Tuning an antibody against ribosome hibernation promoting factor

The starting design is an antibody Fv that sits across a strand and a helix of ribosome hibernation promoting factor from a Nitrospirota bacterium. Every structure and every change in binding described here comes from computation, and none has been measured.

The target sequence: MNVIITGRHMELTENLKKYAEEKMKKFNKYSGNITEATVTLGVEKYRHKAEVLLKINGMQIQAESITGEMYSSIDDVVEKLEHPIR

The starting design: VH: QVQLVQSGGGVVQPRRSLRLSCAASGFTFSSYAMHWVRQAPGKGLEWVAVIRRDGSKKYYADSVKGRFTVSRDNSKNTLYLQMNSLRAEDTSVYYCARLPDPFIFPLGGLVIDSTWGQGTLVTVSS VL: QPVLTQPPSASGSPGQRVTISCSGSSSNIGSTGVNWYQQLPGTAPKLLIYSNNNRPSGVPDRFSGSKSGTSASLAISGLQSEDEAVYYCAAGDSSNSDIIVFGGGTKLTVL

The two are predicted to dock like this:
């Protein structure tokens, strides 16, 4: 699995990058055959958006979550992706 | 066959309570958020409530907050709506539904649908 | 009041093309996928379009959807008498990603 973490209008801390990578790694273990995951993290005022584009088994799925805190947005977006892939 | 079968409706007096049930089959119920949507006679659809797949979070329309409680029992594949302090304006056909998440964007290979129960009429009348 | 604005009615003759508009805001249509539902008389709604322009299995390609900015549109080409129904748009909301908001519905009459 190739994981790409990108910031949009924000600097990415090392802790945030690691958190997003670990979430994707755990997700791949249960979902199988994810070839690429692109995580885009951005903030505008108090809205923290986590956006994930997955390539898995000939499928492409994008999901987004917006909350008041970035770690929560990452958690929520991963949960959304668990339904379609299963 | 994917199916939602509803029960529990009827005619009740104002300020009374009623519980609706929605039994799921043909899909992994515990993997999906579930919604309640209602429709007053001759009117449009109104979103009522959602419950996450594990019951961890629940959200309600302002019109029902504090009076309605959504719940689920994943071991029984059943969704519930507890309706307390009923009012005349709660008179509607109530649908349980599995609805597409508007924040999920299938860009190829994944096909999505919705599943709706048959609807249960609740009439609040003195 | 419905969150999304739709015309209350629309009409067309068999074989014609009709469009139904849906107007919202940057927090709903502008930020989320738009779904369309068809409700035939006396029945539960049925998903017709998801994620702006995708069709579930079994929905014919004469139904199509589009989105631009904070507005969405459902187009029905080759209009048939069985298309007479109420059509609802729906979207999410960026303030709470678990909720769904509906339009008021458009009653389509086939003349």
């Amino acid at each position: 699995m190739n994981v790409i973490i990108t910031g949009r209008h924000m600097e990415l801390t090392e802790n945030l990058k690691k958190y997003a990578e670990e979430k994707m790694k755990k997700f791949n273990k249960y979902s199988g055959n994810i070839t690429e995951a692109t995580v885009t993290l951005g903030v505008e005022k108090y809205r923290h958006k986590a956006e994930v584009l997955l390539k898995i088994n000939g499928m492409q799925i994008q999901a987004e979550s917006i909350t008041g805190e970035m770690y929560s947005s990452i958690d929520d977006v991963v949960e959304k992706l668990e339904h379609p892939i299963r | 066959q994917v199916q939602l079968v509803q029960s529990g409706g009827g005619v009740v007096q104002p300020r009374r309570s009623l519980r609706l049930s929605c039994a799921a089959s043909g899909f992994t119920f515990s993997s999906y958020a579930m919604h309640w949507v209602r429709q007053a006679p001759g009117k449009g659809l109104e979103w009522v409530a959602v419950i996450r797949r594990d019951g961890s979070k629940k959200y309600y329309a302002d019109s029902v907050k504090g009076r309605f409680t959504v719940s689920r029992d994943n071991s029984k594949n059943t969704l519930y709506l507890q309706m307390n302090s009923l009012r005349a304006e709660d008179t509607s056909v109530y649908y349980c539904a599995r609805l597409p998440d508007p924040f999920i964007f299938p860009l190829g290979g994944l096909v999505i649908d919705s599943t709706w129960g048959q609807g249960t009429l609740v009439t609040v009348s003195s | 009041q419905p969150v999304l604005t739709q015309p209350p009615s629309a009409s067309g003759s068999p074989g014609q093309r009709v469009t139904i508009s849906c107007s919202g805001s940057s927090s709903n249509i502008g930020s989320t996928g738009v779904n369309w539902y068809q409700q035939l008389p006396g029945t539960a709604p049925k998903l017709l379009i998801y994620s702006n322009n995708n069709r579930p299995s079994g929905v014919p390609d004469r139904f199509s959807g589009s989105k631009s900015g904070t507005s969405a549109s459902l187009a029905i080409s080759g209009l048939q008498s069985e298309d007479e129904a109420v059509y609802y748009c729906a979207a999410g909301d960026s303030s709470n990603s678990d909720i769904i908001v509906f339009g008021g519905g458009t009653k389509l009459t086939v003349l």

Antibody residues carry HC or LC for heavy or light chain, numbered sequentially along each chain. Residues without a prefix belong to the target.

CDR-H3 runs alongside the target strand, with backbone hydrogen bonds from HC Phe103 to Glu64, HC Phe105 to Gln62, and HC Leu107 and HC Gly108 to Gln60. HC Ile104 rests against Lys80 and Pro84, and HC Leu110 covers Met59, Ile61 and Pro84. Along the helix, salt bridges join HC Arg52 to Asp76 and Glu79, HC Arg53 to Glu79 and Glu82, and HC Asp101 to Lys80. Each mutant is built on and compared with the working design, meaning the best so far.

HC Phe105→Leu with LC Ser94→Thr gives a much poorer predicted binder. HC Phe105 lies against Gln62 and Glu64, and LC Ser94 hydrogen-bonds to Arg47. Both substitutions look conservative, yet the mutant cannot be placed reliably on the target, and the blame cannot be divided between them.

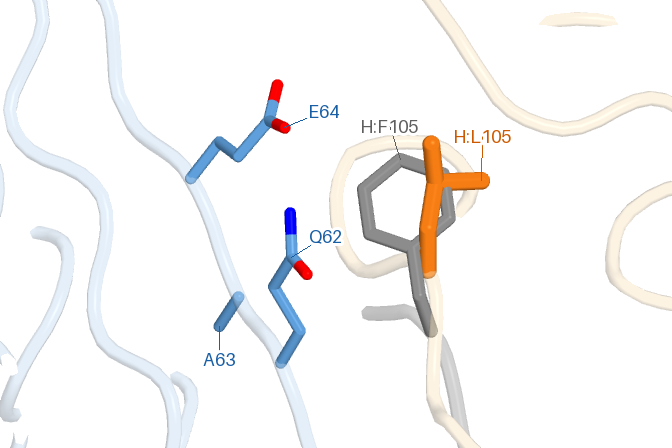
HC Phe105→Leu is overlaid on the earlier pose, with the old side chain gray, the new one orange, and target Gln62, Ala63 and Glu64 blue. Only one of the repeated predictions is pictured each time, with dashes for its possible hydrogen bonds; the text follows the consensus of the predictions, so the two can differ.

LC Ser94→Asp brings a predicted gain and enters the working design. An acid near Arg47 makes electrostatic sense, but the serine's hydrogen bond gives way to only glancing contact with Arg47 and Ile66. The antibody also shifts, and HC Arg53 stops packing against Glu82. The contacts do not explain the gain, though longer-range attraction might.

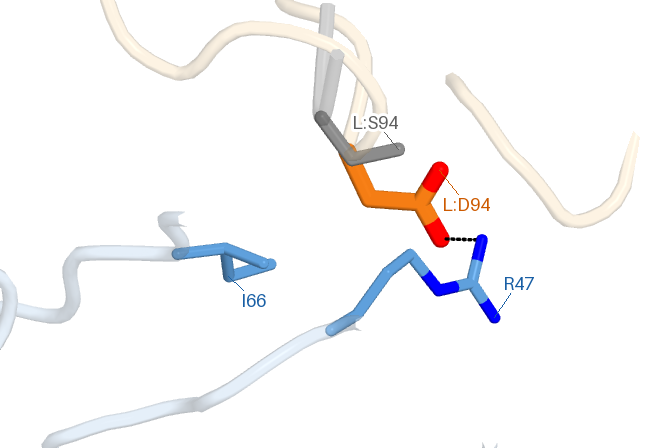
LC Ser94→Asp is shown with target Arg47 and Ile66.

With HC Phe103→Gly and HC Phe105→Arg, predicted binding is far weaker. The two rings normally cover Glu64 and Gln62 while their backbones pair with the strand. Here one becomes a bare, flexible backbone and the other a long, charged side chain, and no dependable pose emerges.

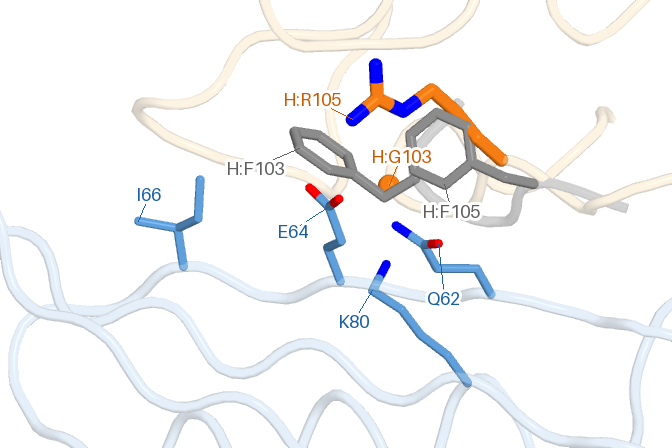
HC Phe103→Gly and HC Phe105→Arg are overlaid on the earlier pose near target Gln62, Glu64, Ile66 and Lys80.

HC Phe103→Gly alone causes a large predicted loss. The placement is again uncertain, so this substitution is sufficient to unsettle the complex. Glycine can in principle make the same backbone bond to Glu64, which suggests that the cost lies in the missing ring or a floppier loop.

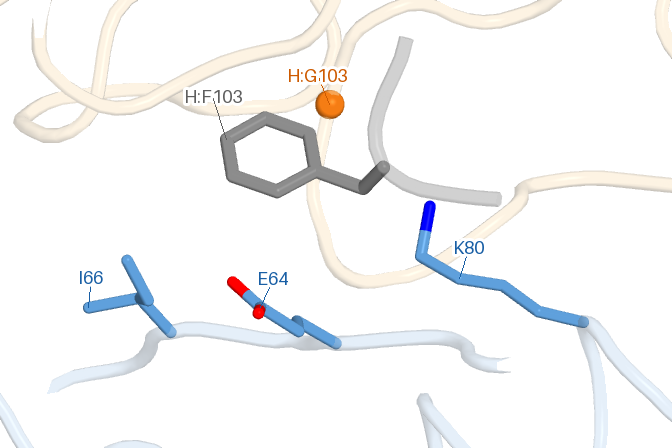
HC Phe103→Gly is overlaid on the earlier pose beside target Glu64, Ile66 and Lys80.

The mutant carrying HC Arg53→Ser and HC Asp101→Asn underperforms badly in silico. Neutral side chains cannot keep the salt bridges from HC Arg53 to Glu79 and Glu82, or from HC Asp101 to Lys80, and the mutant has no trustworthy pose. Charge pairing with the helix probably matters, although either substitution could be responsible.

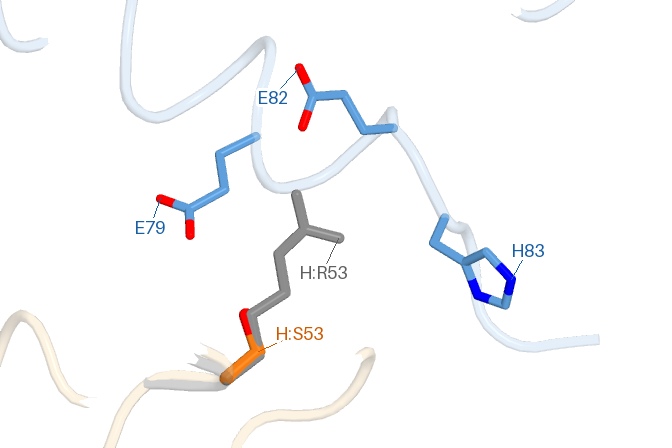
HC Arg53→Ser is overlaid on the earlier pose near target Glu79, Glu82 and His83.

Combining HC Phe105→Arg with HC Leu107→Phe makes the modelled interaction much weaker. Both original residues bond to the strand's backbone and lie over its side chains, HC Phe105 at Gln62 and HC Leu107 at Gln60. Changing both may disturb that pairing, but the resulting structure is too uncertain to say how.

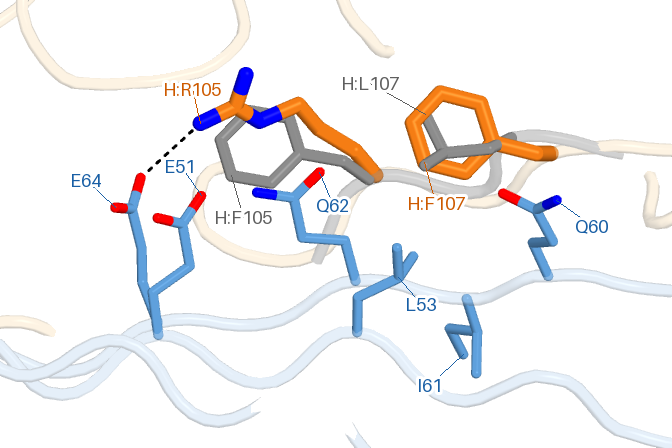
HC Phe105→Arg and HC Leu107→Phe appear with target Leu53, Gln60, Gln62 and Glu64.

HC Phe105→Arg by itself is a poorer predicted binder, though less severely so than the pair. Arginine keeps the backbone bond and packing at Gln62 and adds another hydrogen bond there, but it leaves Glu64 uncovered. As the pose shifts, HC Arg53 regains its packing against Glu82 and LC Ser97 bonds to Ser65. These additions apparently cannot replace a flat ring spanning Gln62 and Glu64.

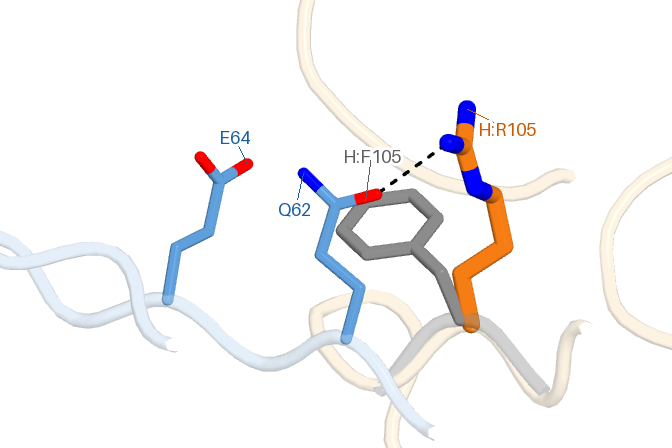
HC Phe105→Arg is shown with target Gln62 and Glu64.

With HC Tyr32→Asp and HC Asp54→Lys, predicted binding is stronger, and both join the working design. Where the tyrosine only brushes His83, HC Asp32 hydrogen-bonds to it and packs against it. HC Lys54 hardly reaches Glu79, but it replaces an acid that sits close to that negative charge. The pose adjusts, bringing HC Arg52 against Asp76, LC Ser97 into a hydrogen bond with Ser65, and LC Asp98 near the like-charged Asp76. Both the His83 contact and relief of repulsion at Glu79 are plausible contributors.

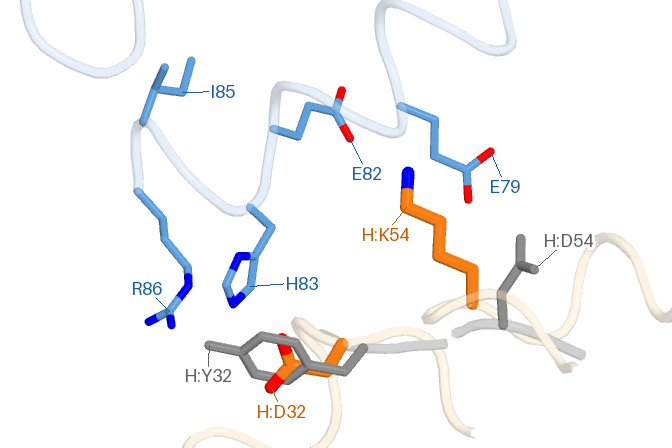
HC Tyr32→Asp and HC Asp54→Lys appear with target Glu79, Glu82, His83 and Arg86.

LC Ser31→Glu with LC Ser97→Gln outperforms the working design in silico, so both are carried forward. LC Ser31 merely grazes Glu64, whereas the longer glutamate forms salt bridges with Arg47 and Lys49 and leans on Ile66, at the price of sitting near the acidic Glu64. LC Gln97 keeps the hydrogen bond to Ser65, packs against it, and trades a backbone bond with Lys80 for a bond to the backbone of Ile66. Elsewhere, HC Phe103 settles against Lys80, while Asp76 loses both its packing with HC Arg52 and its unfavorable neighbor LC Asp98. Longer polar side chains seem to help the light chain reach the target, though their separate shares are unknown.

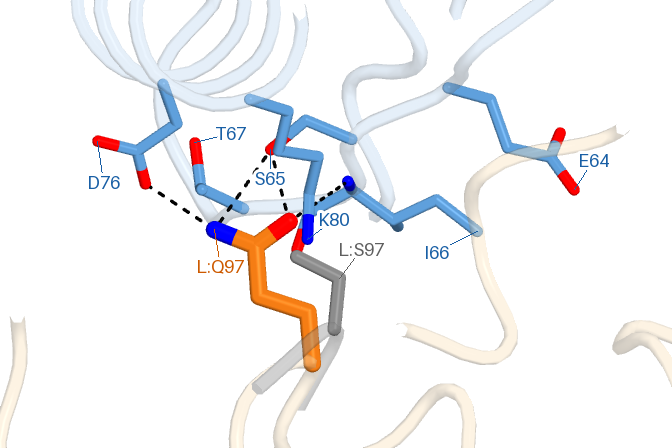
LC Ser97→Gln is shown with target Ser65, Ile66, Asp76 and Lys80.

HC Arg53→Lys plus HC Phe105→Leu produces a large predicted loss. Lysine preserves the salt bridge to Glu82, lies against Glu79 and avoids the arginine's closeness to Arg86. Leucine keeps the backbone bond to Gln62 but no longer covers Gln62 or Glu64. Packing also disappears between HC Phe103 and Lys80, and between LC Glu31 and Ile66. The missing ring is the likelier cause, but it is not isolated here.

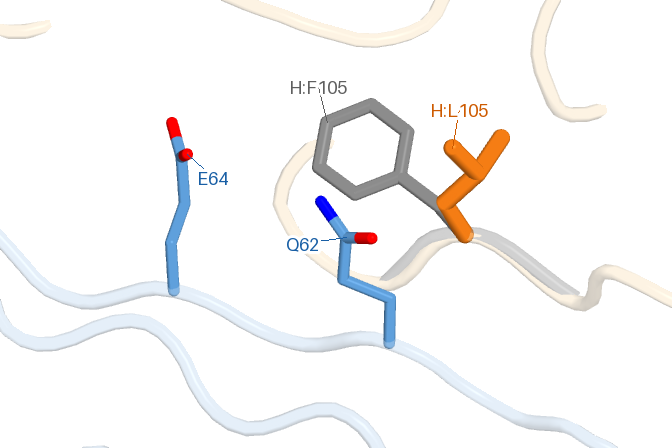
HC Phe105→Leu is shown with target Gln62 and Glu64.

When HC Leu107→Phe is paired with LC Ser95→Gly, the modelled interaction gets weaker. The phenylalanine retains leucine's contacts with Gln60 and also reaches Leu53, but HC Gly108 loses its backbone bond to Gln60 and LC Glu31 comes off Ile66. Neither residue at LC 95 touches the target consistently. The larger ring may distort the strand pairing, or the glycine may loosen its own loop.

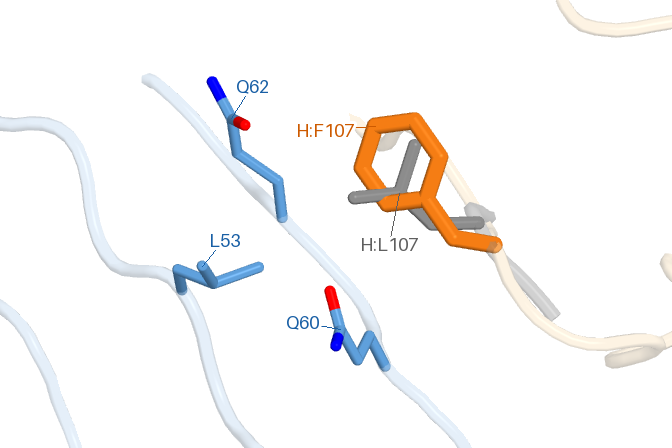
HC Leu107→Phe appears with target Leu53, Gln60 and Gln62.

HC Phe103→Tyr with HC Gly108→Asn yields a poorer predicted binder. Tyrosine reproduces the contacts with Glu64 and Lys80, while asparagine keeps the backbone bond to Gln60 and adds packing there. The visible cost is that HC Leu110 leaves Met59. Extra bulk may nudge the loop, but the contacts offer only a partial explanation.

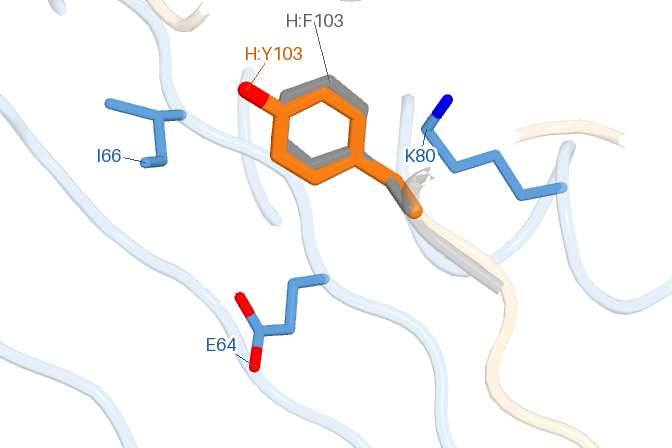
HC Phe103→Tyr is shown with target Glu64, Ile66 and Lys80.

After HC Phe103→His and HC Pro106→Arg, predicted binding is much weaker. Histidine offers a smaller, more polar ring to Glu64 and Lys80. The proline scarcely meets Gln60, but its rigidity may hold the loop in shape. Without a reliable pose for the mutant, both explanations remain tentative.

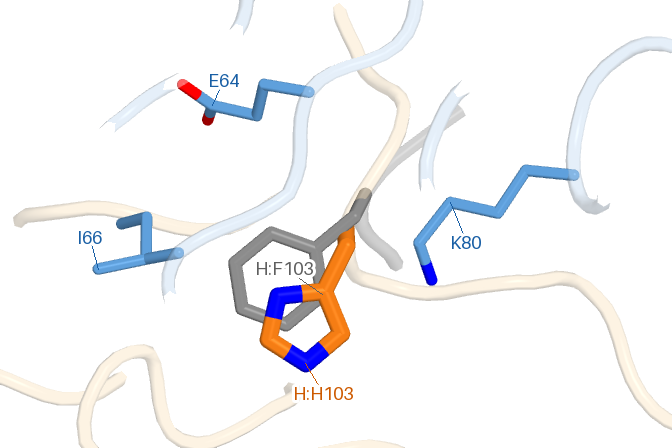
HC Phe103→His is overlaid on the earlier pose near target Glu64, Ile66 and Lys80.

HC Asp32→Arg together with HC Ile104→Leu underperforms by a wide margin in silico. The antibody adopts a different pose, with HC 32 exchanging its hydrogen bond to His83 for packing against Met59. Isoleucine at HC 104 nestles against Ile61 and Lys80, but leucine finds no lasting contact. The reversed charge, the altered branching or both could drive the rearrangement.

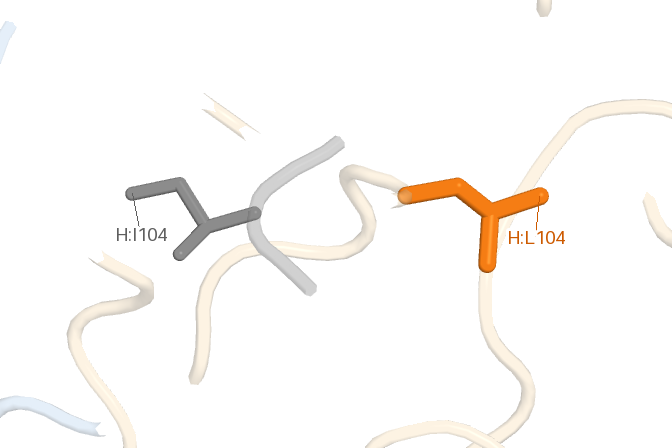
HC Ile104→Leu is shown with the old binder overlaid on the new pose and no target residue near enough to draw.

HC Ile104→Thr and HC Leu110→Phe make a far poorer predicted binder. The smaller, polar threonine holds on to Ile61 but loses Lys80. Phenylalanine adds Gln60 to leucine's contacts with Met59 and Ile61. The pose shifts, and LC Glu31 moves away from Ile66 and Glu64. This largely hydrophobic patch seems sensitive to shape, so touching more of it need not mean fitting better.

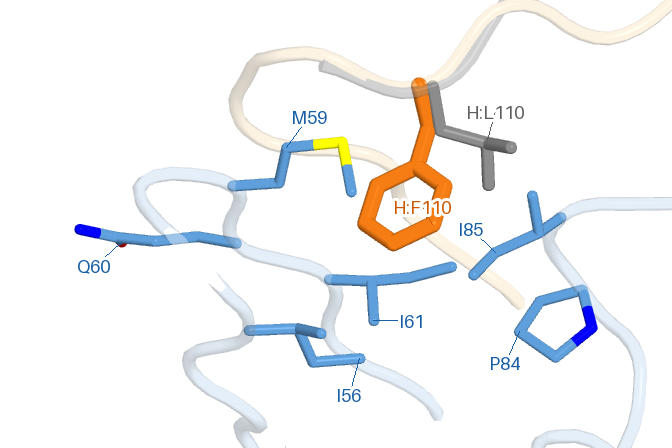
HC Leu110→Phe appears with target Met59, Gln60, Ile61 and Pro84.

For HC Leu110→Glu with LC Gln97→Ile, the result is a predicted loss. Glutamate only skims Met59, Ile61 and Pro84, a nonpolar surface poorly suited to a charge. Isoleucine gives up the hydrogen bonds to Ser65 and Ile66, instead packing against them and against Asp76 and Lys80, and its backbone bonds to Lys80. HC Ile104 gains contact with Pro84, while HC Ser31 stops packing against His83. The new contacts apparently fall short of the lost ones.

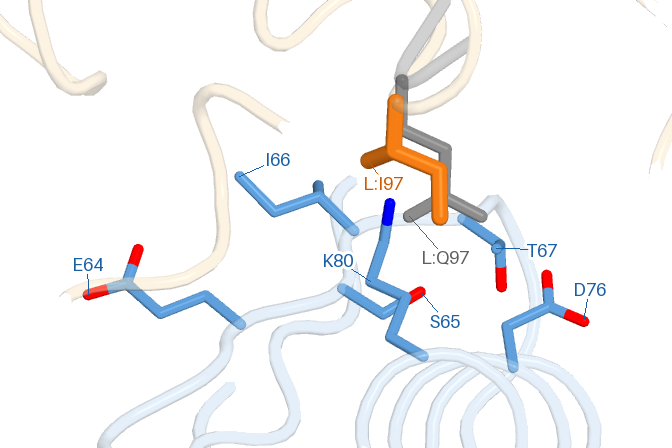
LC Gln97→Ile is shown with target Ser65, Ile66, Asp76 and Lys80.

With HC Phe103→Gly and LC Gln97→Pro, the modelled interaction gets far weaker. Glycine keeps the backbone bond to Glu64 but loses the packing against Glu64 and Lys80. Proline cannot supply glutamine's hydrogen bonds and just grazes Ile66. HC Asp32 also loses its bond to His83, and LC Glu31 its packing against Ile66. The result agrees with the earlier HC Gly103 mutants, leaving proline's share unclear.

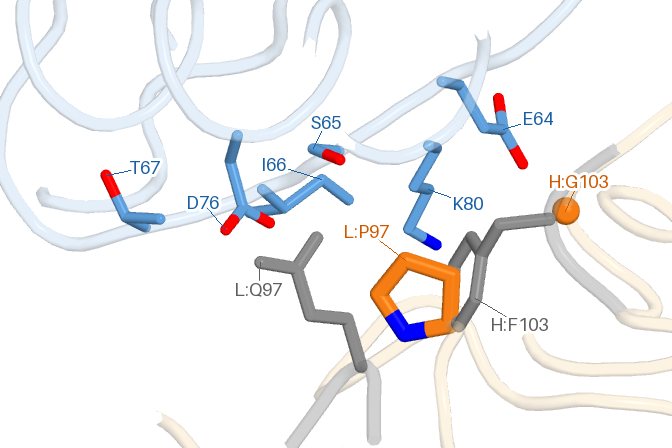
HC Phe103→Gly and LC Gln97→Pro appear with target Glu64, Ser65, Ile66 and Lys80.

The best design overall carries HC Tyr32→Asp, HC Asp54→Lys, LC Ser31→Glu, LC Ser94→Asp and LC Ser97→Gln. It is a far better predicted binder than the start, with a confidently modelled interface in which LC Asp94 now forms a salt bridge with Arg47.

Its sequence: VH: QVQLVQSGGGVVQPRRSLRLSCAASGFTFSSDAMHWVRQAPGKGLEWVAVIRRKGSKKYYADSVKGRFTVSRDNSKNTLYLQMNSLRAEDTSVYYCARLPDPFIFPLGGLVIDSTWGQGTLVTVSS VL: QPVLTQPPSASGSPGQRVTISCSGSSSNIGETGVNWYQQLPGTAPKLLIYSNNNRPSGVPDRFSGSKSGTSASLAISGLQSEDEAVYYCAAGDDSNQDIIVFGGGTKLTVL

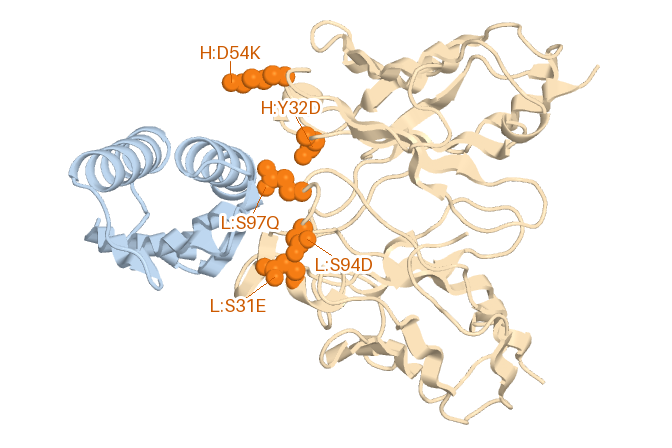
The final complex shows the target in pale blue, the binder in pale orange, and side chains that differ from the start as orange spheres.

The predictions favor a CDR-H3 that pairs its backbone with Gln60, Gln62 and Glu64 and covers the surrounding surface with well-fitted nonpolar side chains. The clearest evidence is for phenylalanine at HC 103 and HC 105, where single substitutions bring predicted losses. Paired substitutions also support keeping HC Ile104, HC Pro106, HC Leu107, HC Gly108 and HC Leu110.

Around that core, the predictions favor matched charges and hydrogen bonds. On the helix, that means HC Arg52 and HC Arg53 facing Asp76, Glu79 and Glu82, HC Asp101 facing Lys80, a hydrogen-bond partner for His83 at HC 32, and lysine in place of the acid at HC 54. On the light chain, it means acids at LC 31 and LC 94 for the basic patch of Arg47 and Lys49, and glutamine at LC 97 to reach Ser65 and Ile66. They argue against removing the CDR-H3 rings, adding bulk to that loop, placing a charge against Met59 and Ile61, or neutralizing the salt bridges to the helix.